# Mutations in a minibinder directed at CheD

The target is the probable chemoreceptor glutamine deamidase CheD from Novibacillus thermophilus.

Target sequence: MMAEWKTAQAPDSLKTLGLGSCVAVIINDPLVKVAAMAHVMLPYSKMDKSSSVKKGKYADTAIPAMVDALCRLGGRKSRYVASLVGGAQMFHYTPGPHLLSIGERNVDACLSTLHTCGVPVVFQETGGRRGRTVEFFCEDGSVSIKTVNEGVKV

Starting binder sequence: SERERIRRAEERFRRRARRILRRSINRYRNRSPNASNESRETMLRLILSQILELRDILRRFPTRSEEAEVFLQELDELEFQVEYDLRLVRQ

The two are predicted to dock like this:
Amino acid sequence: MMAEWKTAQAPDSLKTLGLGSCVAVIINDPLVKVAAMAHVMLPYSKMDKSSSVKKGKYADTAIPAMVDALCRLGGRKSRYVASLVGGAQMFHYTPGPHLLSIGERNVDACLSTLHTCGVPVVFQETGGRRGRTVEFFCEDGSVSIKTVNEGVKV
Amino acid sequence: SERERIRRAEERFRRRARRILRRSINRYRNRSPNASNESRETMLRLILSQILELRDILRRFPTRSEEAEVFLQELDELEFQVEYDLRLVRQ
């Protein structure tokens, strides 16, 4: 449910709510005006011992599935670009000097997988400490980001 | 001692984390009857994100107290409830 990915075409938009440490990964073809969006919760599928095979939940499974889905909608991979939103650190604690937060690890996994797939990142609004809601508009490729007023900082 | 310092740091983190999480849950419960579906989904997804981050942090402490293990179990139960509510809101 929360780990789903979805597609749209102009004039529609894609929206996902409540991005804390999760990352919205958006891939679009600006010429044919199709897009996909995933709400990535965890960086790699092998890290989840529950064996849940919800492709949208993990960076390593969501991004290839989105690329395939866009091709079926008439996109061409050579035109795809990506946008990333989210990956916040909501709790003020770092376990060690060399350990990344789960939000940072989600962002890194998305960047690495996009690179492997050959999809360049053209917009990135990641990190920070605040939750976000994002909407992507297929018609012009614009990204609307709203900071969620939640009072989570201590 | 180093061991005592780490134990106190874990306990302080756990207490602060409970306070923050309880505030988020209370906001959701106190606003649910009249809140828009977008507002409800946003609150639930942020709670879920908090659960994932808390679980990751607690598992990275060098040693975990029994109280931390109980808290991890509470996070699992809360996650189930949050996912159930998300399914209803998104119908």
């Amino acid at each position: 449910m929360m780990a789903e990915w979805k597609t749209a075409q102009a004039p529609d938009s894609l929206k996902t709510l409540g991005l804390g440490s999760c990352v919205a990964v958006i891939i679009n073809d600006p010429l044919v005006k199709v897009a996909a969006m995933a709400h990535v919760m965890l960086p790699y599928s092998k890290m989840d011992k529950s064996s849940s095979v919800k492709k949208g939940k993990y960076a390593d499974t969501a991004i290839p599935a989105m690329v395939d889905a866009l091709c079926r909608l008439g996109g061409r991979k050579s035109r795809y670009v990506a946008s990333l939103v989210g990956g916040a650190q909501m709790f003020h604690y770092t376990p060690g000097p060399h350990l990344l937060s789960i939000g940072e690890r989600n962002v890194d996994a998305c960047l690495s997988t996009l690179h492997t797939c050959g999809v360049p990142v053209v917009f990135q609004e990641t990190g920070g400490r605040r939750g976000r809601t994002v909407e992507f508009f297929c018609e012009d490729g614009s990204v609307s980001i709203k900071t969620v007023n939640e009072g989570v900082k201590v | 001692s180093e061991r005592e310092r780490i134990r106190r740091a874990e306990e302080r983190f756990r207490r602060r984390a409970r306070r923050i999480l309880r505030r988020s849950i209370n906001r959701y419960r106190n606003r649910s009857p009249n809140a828009s579906n977008e507002s409800r989904e946003t609150m639930l997804r942020l709670i879920l994100s908090q659960i994932l981050e808390l679980r990751d942090i607690l598992r990275r402490f060098p040693t975990r107290s029994e109280e931390a293990e109980v808290f991890l179990q509470e996070l699992d139960e809360l996650e189930f409830q949050v996912e159930y509510d998300l399914r209803l809101v998104r119908q």

All structures and effects on binding are computed rather than measured, and the predictions may be mistaken.

## Trial 1: R45S

If R45S were made in the starting binder, binding would probably improve. In binder helix 2, R45 lies against target L17, G18 and H39 and hydrogen-bonds to H39. Serine gives up H39, keeps G18 and hydrogen-bonds to the L17 backbone, suggesting that a short polar side chain suits this close approach to the target strand. Nearby, binder S49 trades its hydrogen bonds to target S21 for one to the G20 backbone. The variant becomes the working design.

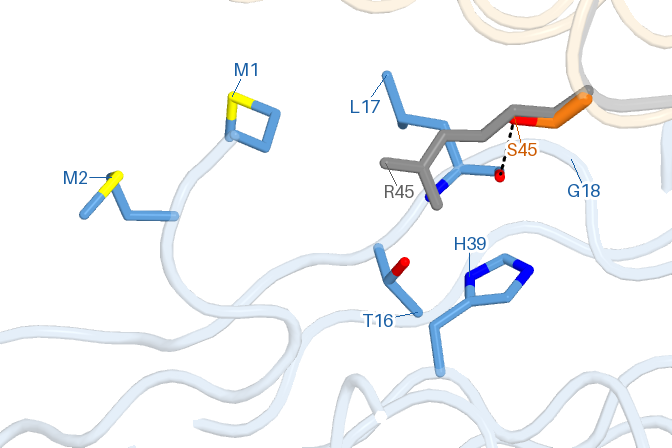
R45S beside target L17, G18 and H39, with the old side chain gray, the new one orange and target residues blue. Only one of the repeated predictions is pictured each time, with dashes for its possible hydrogen bonds; a bond that most other predictions lack is treated as absent in the text.

## Trial 2: I57R

The predicted affinity of the I57R variant comes out far behind that of the working design. I57, in binder helix 2, rests against target Y93. The arginine variant cannot be placed reliably on the target, so its contacts are unknown, but a charge may be poorly tolerated at this hydrophobic contact. I57 stays.

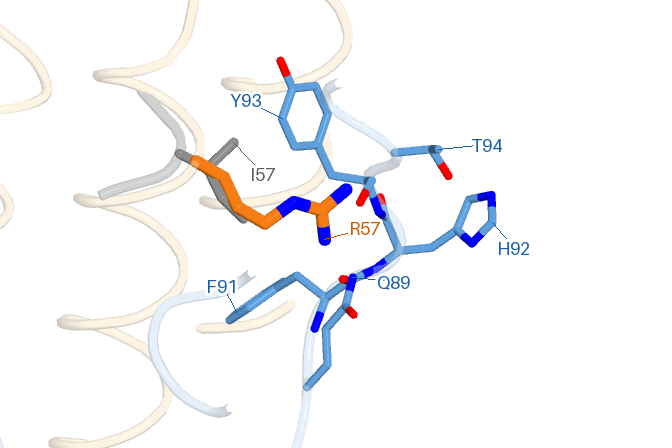
I57R, overlaid on the earlier design's pose, near target F91, H92 and Y93.

## Trial 3: L46H

Taken on its own, L46H appears to disfavor binding strongly in the prediction. Binder L46 sits in helix 2 against target G18 and V148, and histidine leaves the binding mode uncertain. A rigid, polar ring probably fits this largely nonpolar spot less well than leucine, which is retained.

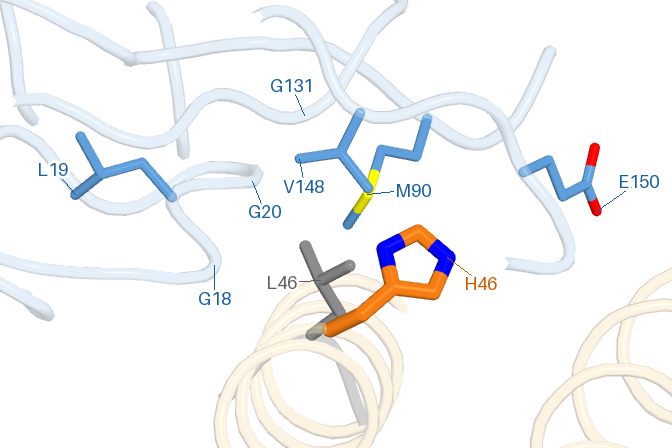
L46H among target G18, M90, V148 and E150.

## Trial 4: L52F

With L52F introduced, the predicted affinity holds steady. L52, in binder helix 2, touches target M41; phenylalanine preserves this contact and also reaches target L42 and K57. The site seems to have room for a larger hydrophobic group without rewarding it, and the working design keeps L52.

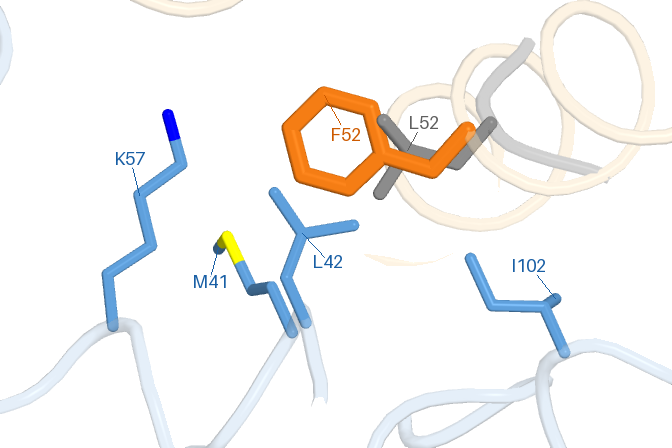
L52F with target M41, L42 and K57.

## Trial 5: L46Q/E53D/R60Q

If L46Q/E53D/R60Q were made, binding would probably be severely compromised. No dependable pose emerges for these helix 2 mutations, which are not adopted.

In the working design, binder L46 covers target G18 and V148. Binder E53 lies against target Q89, M90, F91 and I102 and hydrogen-bonds to the backbone of M90 and F91. Binder R60 hydrogen-bonds to the target L100 backbone, close to the like charge of target R105. A shorter aspartate might fall short of the loop backbone, and glutamine makes position 46 polar, but the individual effects cannot be separated.

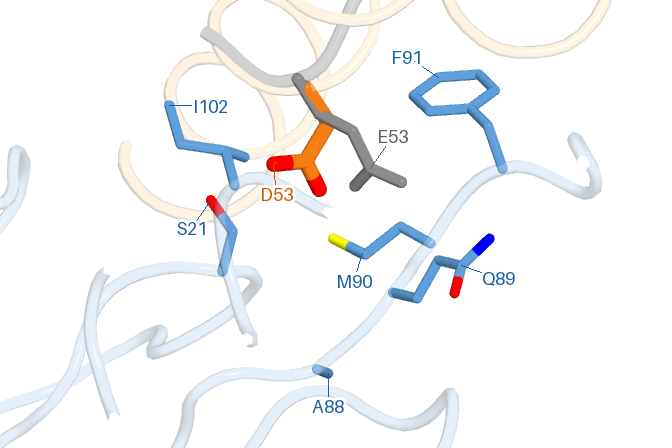
E53D, overlaid on the earlier design's pose, near target Q89, M90, F91 and I102.

## Trial 6: E66D

Set against the working design, the E66D variant comes out even in predicted affinity. Neither residue at this position in binder helix 3 makes a lasting contact with the target, which is consistent with the neutral result. E66 is kept.

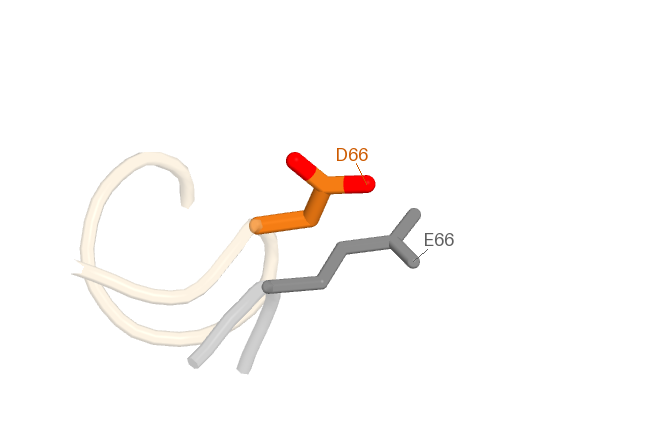
E66D, with no target residue close enough to be drawn.

## Trial 7: T42R

By itself, T42R is predicted to disfavor binding heavily. T42, in binder helix 2, touches target V148. Arginine maintains that contact and adds a salt bridge to target E150, so the contacts do not explain the loss. One possibility is that accommodating a long, charged side chain costs more than the ion pair returns. The mutation is dropped.

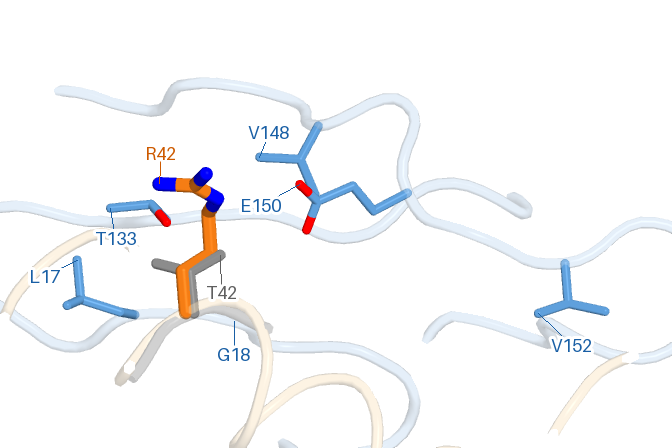
T42R near target V148 and E150.

## Trial 8: F13L/S39E/S45R

With F13L/S39E/S45R introduced, the predicted affinity falls. In binder helix 1, F13 touches target F91 and Y93, whereas leucine reaches only Y93. Binder position 39, in helix 2, has no persistent contact as either residue. Restoring binder R45 recovers the hydrogen bond to target H39 but loses the one to the L17 backbone. This reversal agrees with trial 1, although reduced aromatic packing may also contribute. None of these mutations is retained.

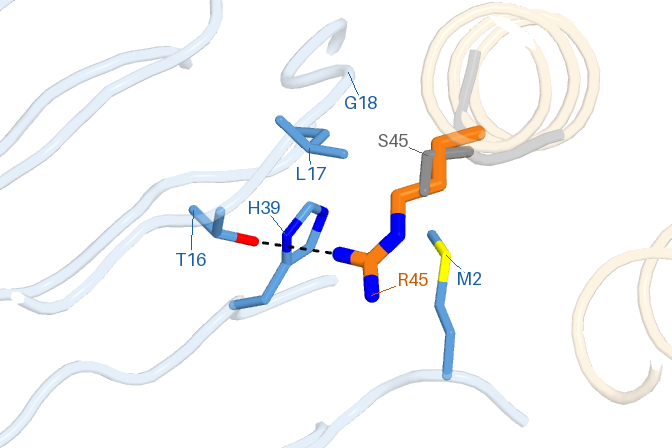
S45R beside target L17, G18 and H39.

## Trial 9: S49Y/E53Q/R60K

If S49Y/E53Q/R60K were made, binding would probably be much weaker. The variant, altered along binder helix 2, finds no trustworthy placement and is discarded.

Binder S49 hydrogen-bonds to the backbone of target G20, where a tyrosine ring may not fit. Glutamine removes the charge with which binder E53 meets the backbone of target M90 and F91, and lysine may not reproduce the bond from binder R60 to target L100. Any of these could be responsible.

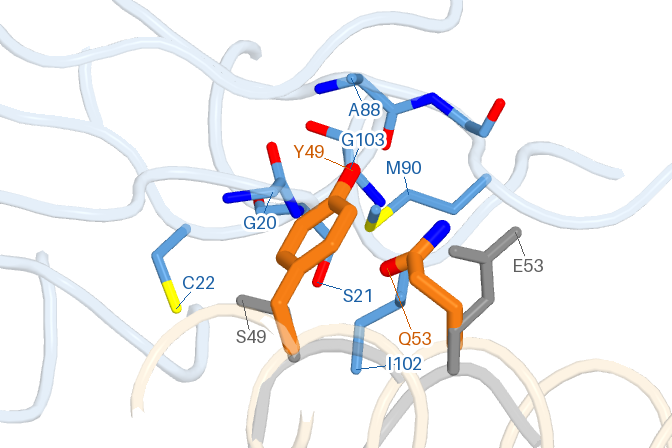
E53Q and S49Y, overlaid on the earlier design's pose, near target G20, S21, Q89 and M90.

## Trial 10: Q50S

The Q50S variant comes out ahead of the working design in predicted affinity. In binder helix 2, Q50 lies against target M90 and F91, while serine touches only F91. Binder I20 gains contact with target V152, and the hydrogen bonding of binder S49 moves from target G20 back to S21. The smaller side chain may let the binder settle more comfortably against the target. Q50S joins the working design.

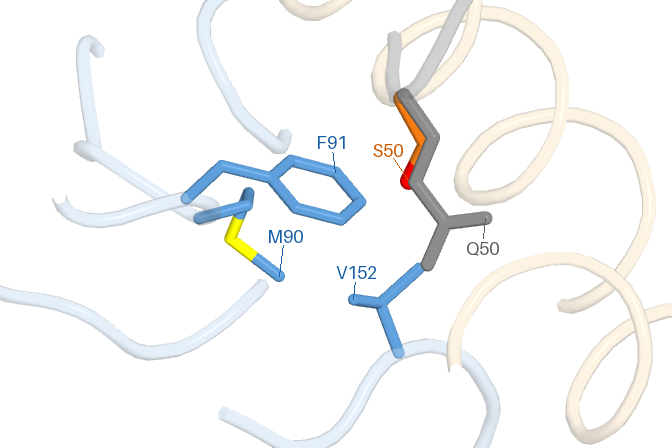
Q50S with target M90, F91 and V152.

## Trial 11: I57W

Considered alone, I57W appears binding-neutral in the model. Tryptophan keeps the contact that binder I57 makes with target Y93 and extends to target P95, L99, L100 and S101. However, binder S50 loses target F91 and binder F61 loses target Y93, so gains and losses may cancel. Together with I57R, this suggests that the position tolerates bulk better than positive charge. Isoleucine remains.

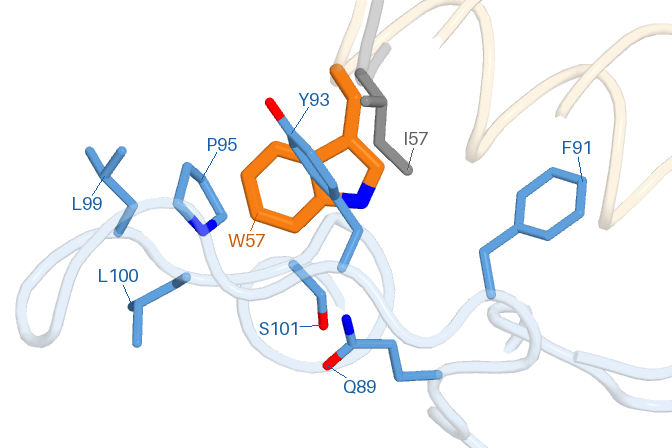
I57W with target Y93, P95, L99, L100 and S101.

## Trial 12: E38Y

With E38Y introduced, the predicted affinity falls sharply. E38, in binder helix 2, forms a salt bridge with target K15 and touches target L17. Tyrosine retains only the L17 contact, and binder S49 also loses its hydrogen bonds to target S21. The missing charge pair is the most direct explanation, and E38 is kept.

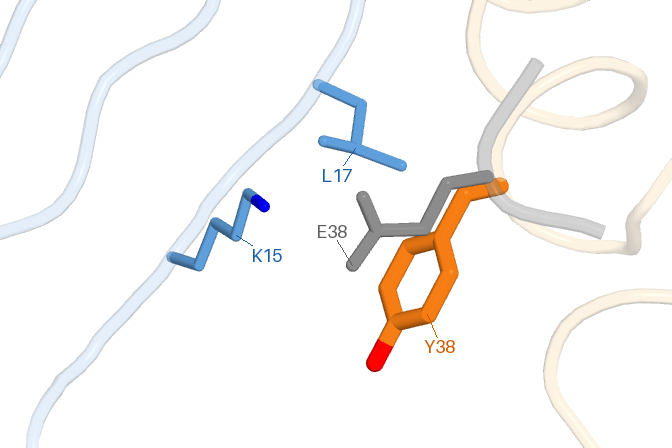
E38Y beside target K15 and L17.

## Trial 13: R23V/V70A/E77H

If R23V/V70A/E77H were made, binding would probably be strengthened. R23, in binder helix 1, grazes target K153, whereas valine has no consistent target contact. Binder positions 70 and 77, in helix 3, make no sustained contact before or after. Removing a positive charge near the target lysine could help, as could an effect on the binder's fold, but the contacts offer no clear explanation and no mutation can be credited alone. All three enter the working design.

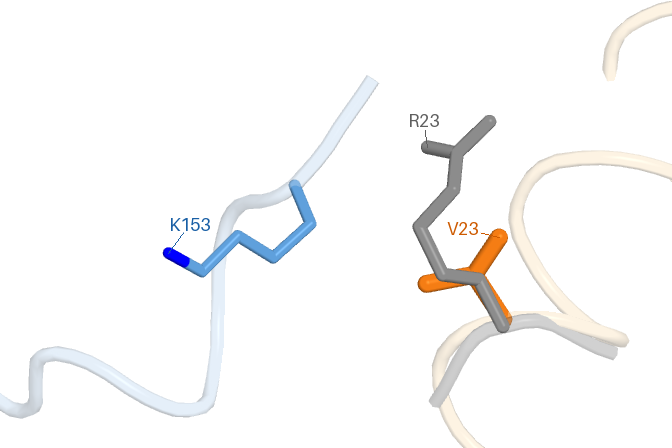
R23V near target K153.

## Trial 14: F13V/S45G/E83R

In predicted affinity, the F13V/S45G/E83R variant trails the working design by a wide margin. Valine at binder position 13 keeps target Y93 but loses F91, as leucine does. Glycine at binder position 45 loses the hydrogen bond to target L17, only brushes G18 and may destabilize the helix. In binder helix 3, E83 has no regular target contact, but arginine brings a like charge near target K57.

Each change is a plausible liability, and a new contact between binder V23 and target V152 does not appear to compensate. The set is rejected.

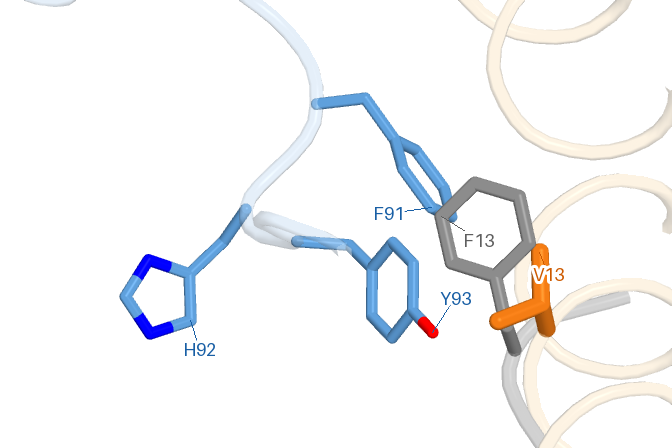
F13V near target F91, H92 and Y93.

## Trial 15: E38F/D56W/R60W

Taken together, E38F/D56W/R60W is predicted to disfavor binding strongly. Along binder helix 2, F38 touches target K15, L17 and T133 but cannot form the salt bridge that E38 makes with K15. Binder W56 lies against target M47, I102 and R105, likewise forfeiting the salt bridge from D56 to R105.

Binder W60 keeps the contact with target L99 and removes a like charge near R105, while binder E53 loses contact with target Q89. Added aromatic surface seems a poor substitute for the ion pairs, in line with E38Y. The working design is unchanged.

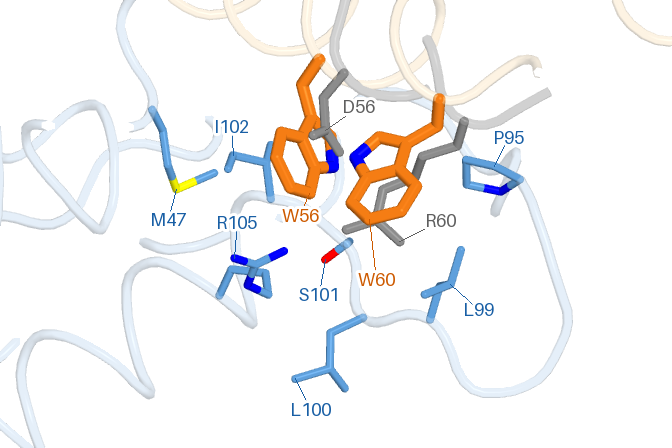
D56W and R60W with target M47, L99, I102 and R105.

## Trial 16: E41R/L48F/D56N

With E41R/L48F/D56N introduced in binder helix 2, the modelled affinity drops steeply. Binder E41 rests on target L17, whereas arginine only skims target M1 and L17. Binder F48 touches target M2 and M41, just as leucine does. Binder N56 stays against target I102 but replaces the salt bridge to R105 with a hydrogen bond. The weakened L17 contact and the lost ion pair are both plausible causes, and the mutations are not carried forward.

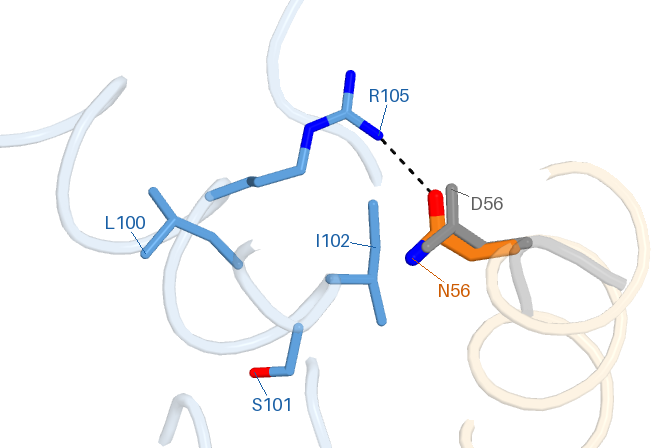
D56N near target I102 and R105.

## Trial 17: L54I

If L54I were made, binding would probably be weakened. Both residues at this position in binder helix 2 touch target F91, so the contacts do not account for the difference. Isoleucine branches closer to the backbone and may suit the helix or the aromatic ring less well. L54 is retained.

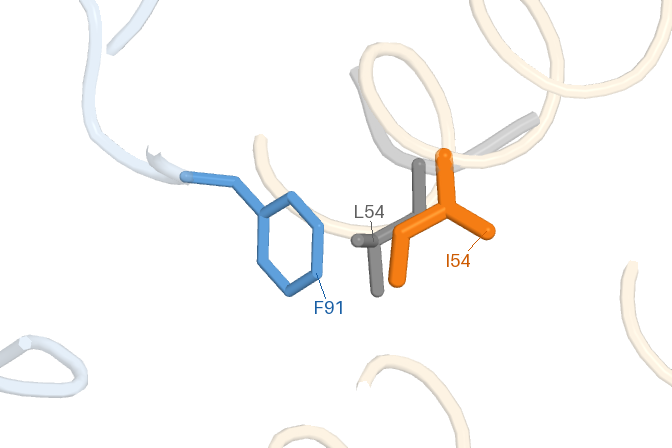
L54I beside target F91.

## The final design and what the target favors

The best design carries R23V/R45S/Q50S/V70A/E77H. It is predicted to bind far better than the starting binder, and its interface is modelled with confidence.

Final binder sequence: SERERIRRAEERFRRRARRILRVSINRYRNRSPNASNESRETMLSLILSSILELRDILRRFPTRSEEAEAFLQELDHLEFQVEYDLRLVRQ

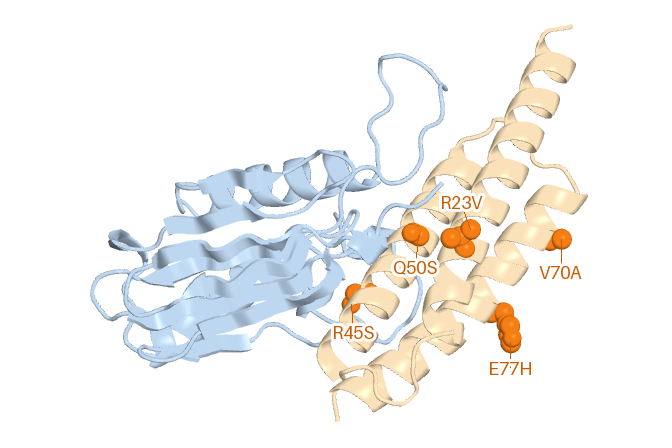
The final complex, with the target pale blue, the binder pale orange and side chains that differ from the start shown as orange spheres.

Binder helix 2 carries most of the interface. The predictions favor small polar side chains where it runs close to the target: S45 against target L17 and G18, and S50 against target F91. Binder S49, beside target G20, and E53, which bonds to the backbone of target M90 and F91, also look worth preserving, although both are changed only in combinations.

The favored hydrophobic contacts are binder L46 on target G18 and V148, and binder F13, I20, L54, I57 and F61 around target F91 and Y93. Binder L48 and L52 cover target M41. Larger aromatic residues at binder positions 52 and 57 are tolerated without predicted benefit.

The predictions also favor acidic residues at binder positions 38 and 56, paired with target K15 and R105. The evidence is firmer for E38, which is mutated alone. They argue against arginine at binder positions 42, 45 and 57, histidine at 46, isoleucine at 54, and trading salt bridges for aromatic bulk. On this target, additional contacts do not by themselves bring stronger predicted binding.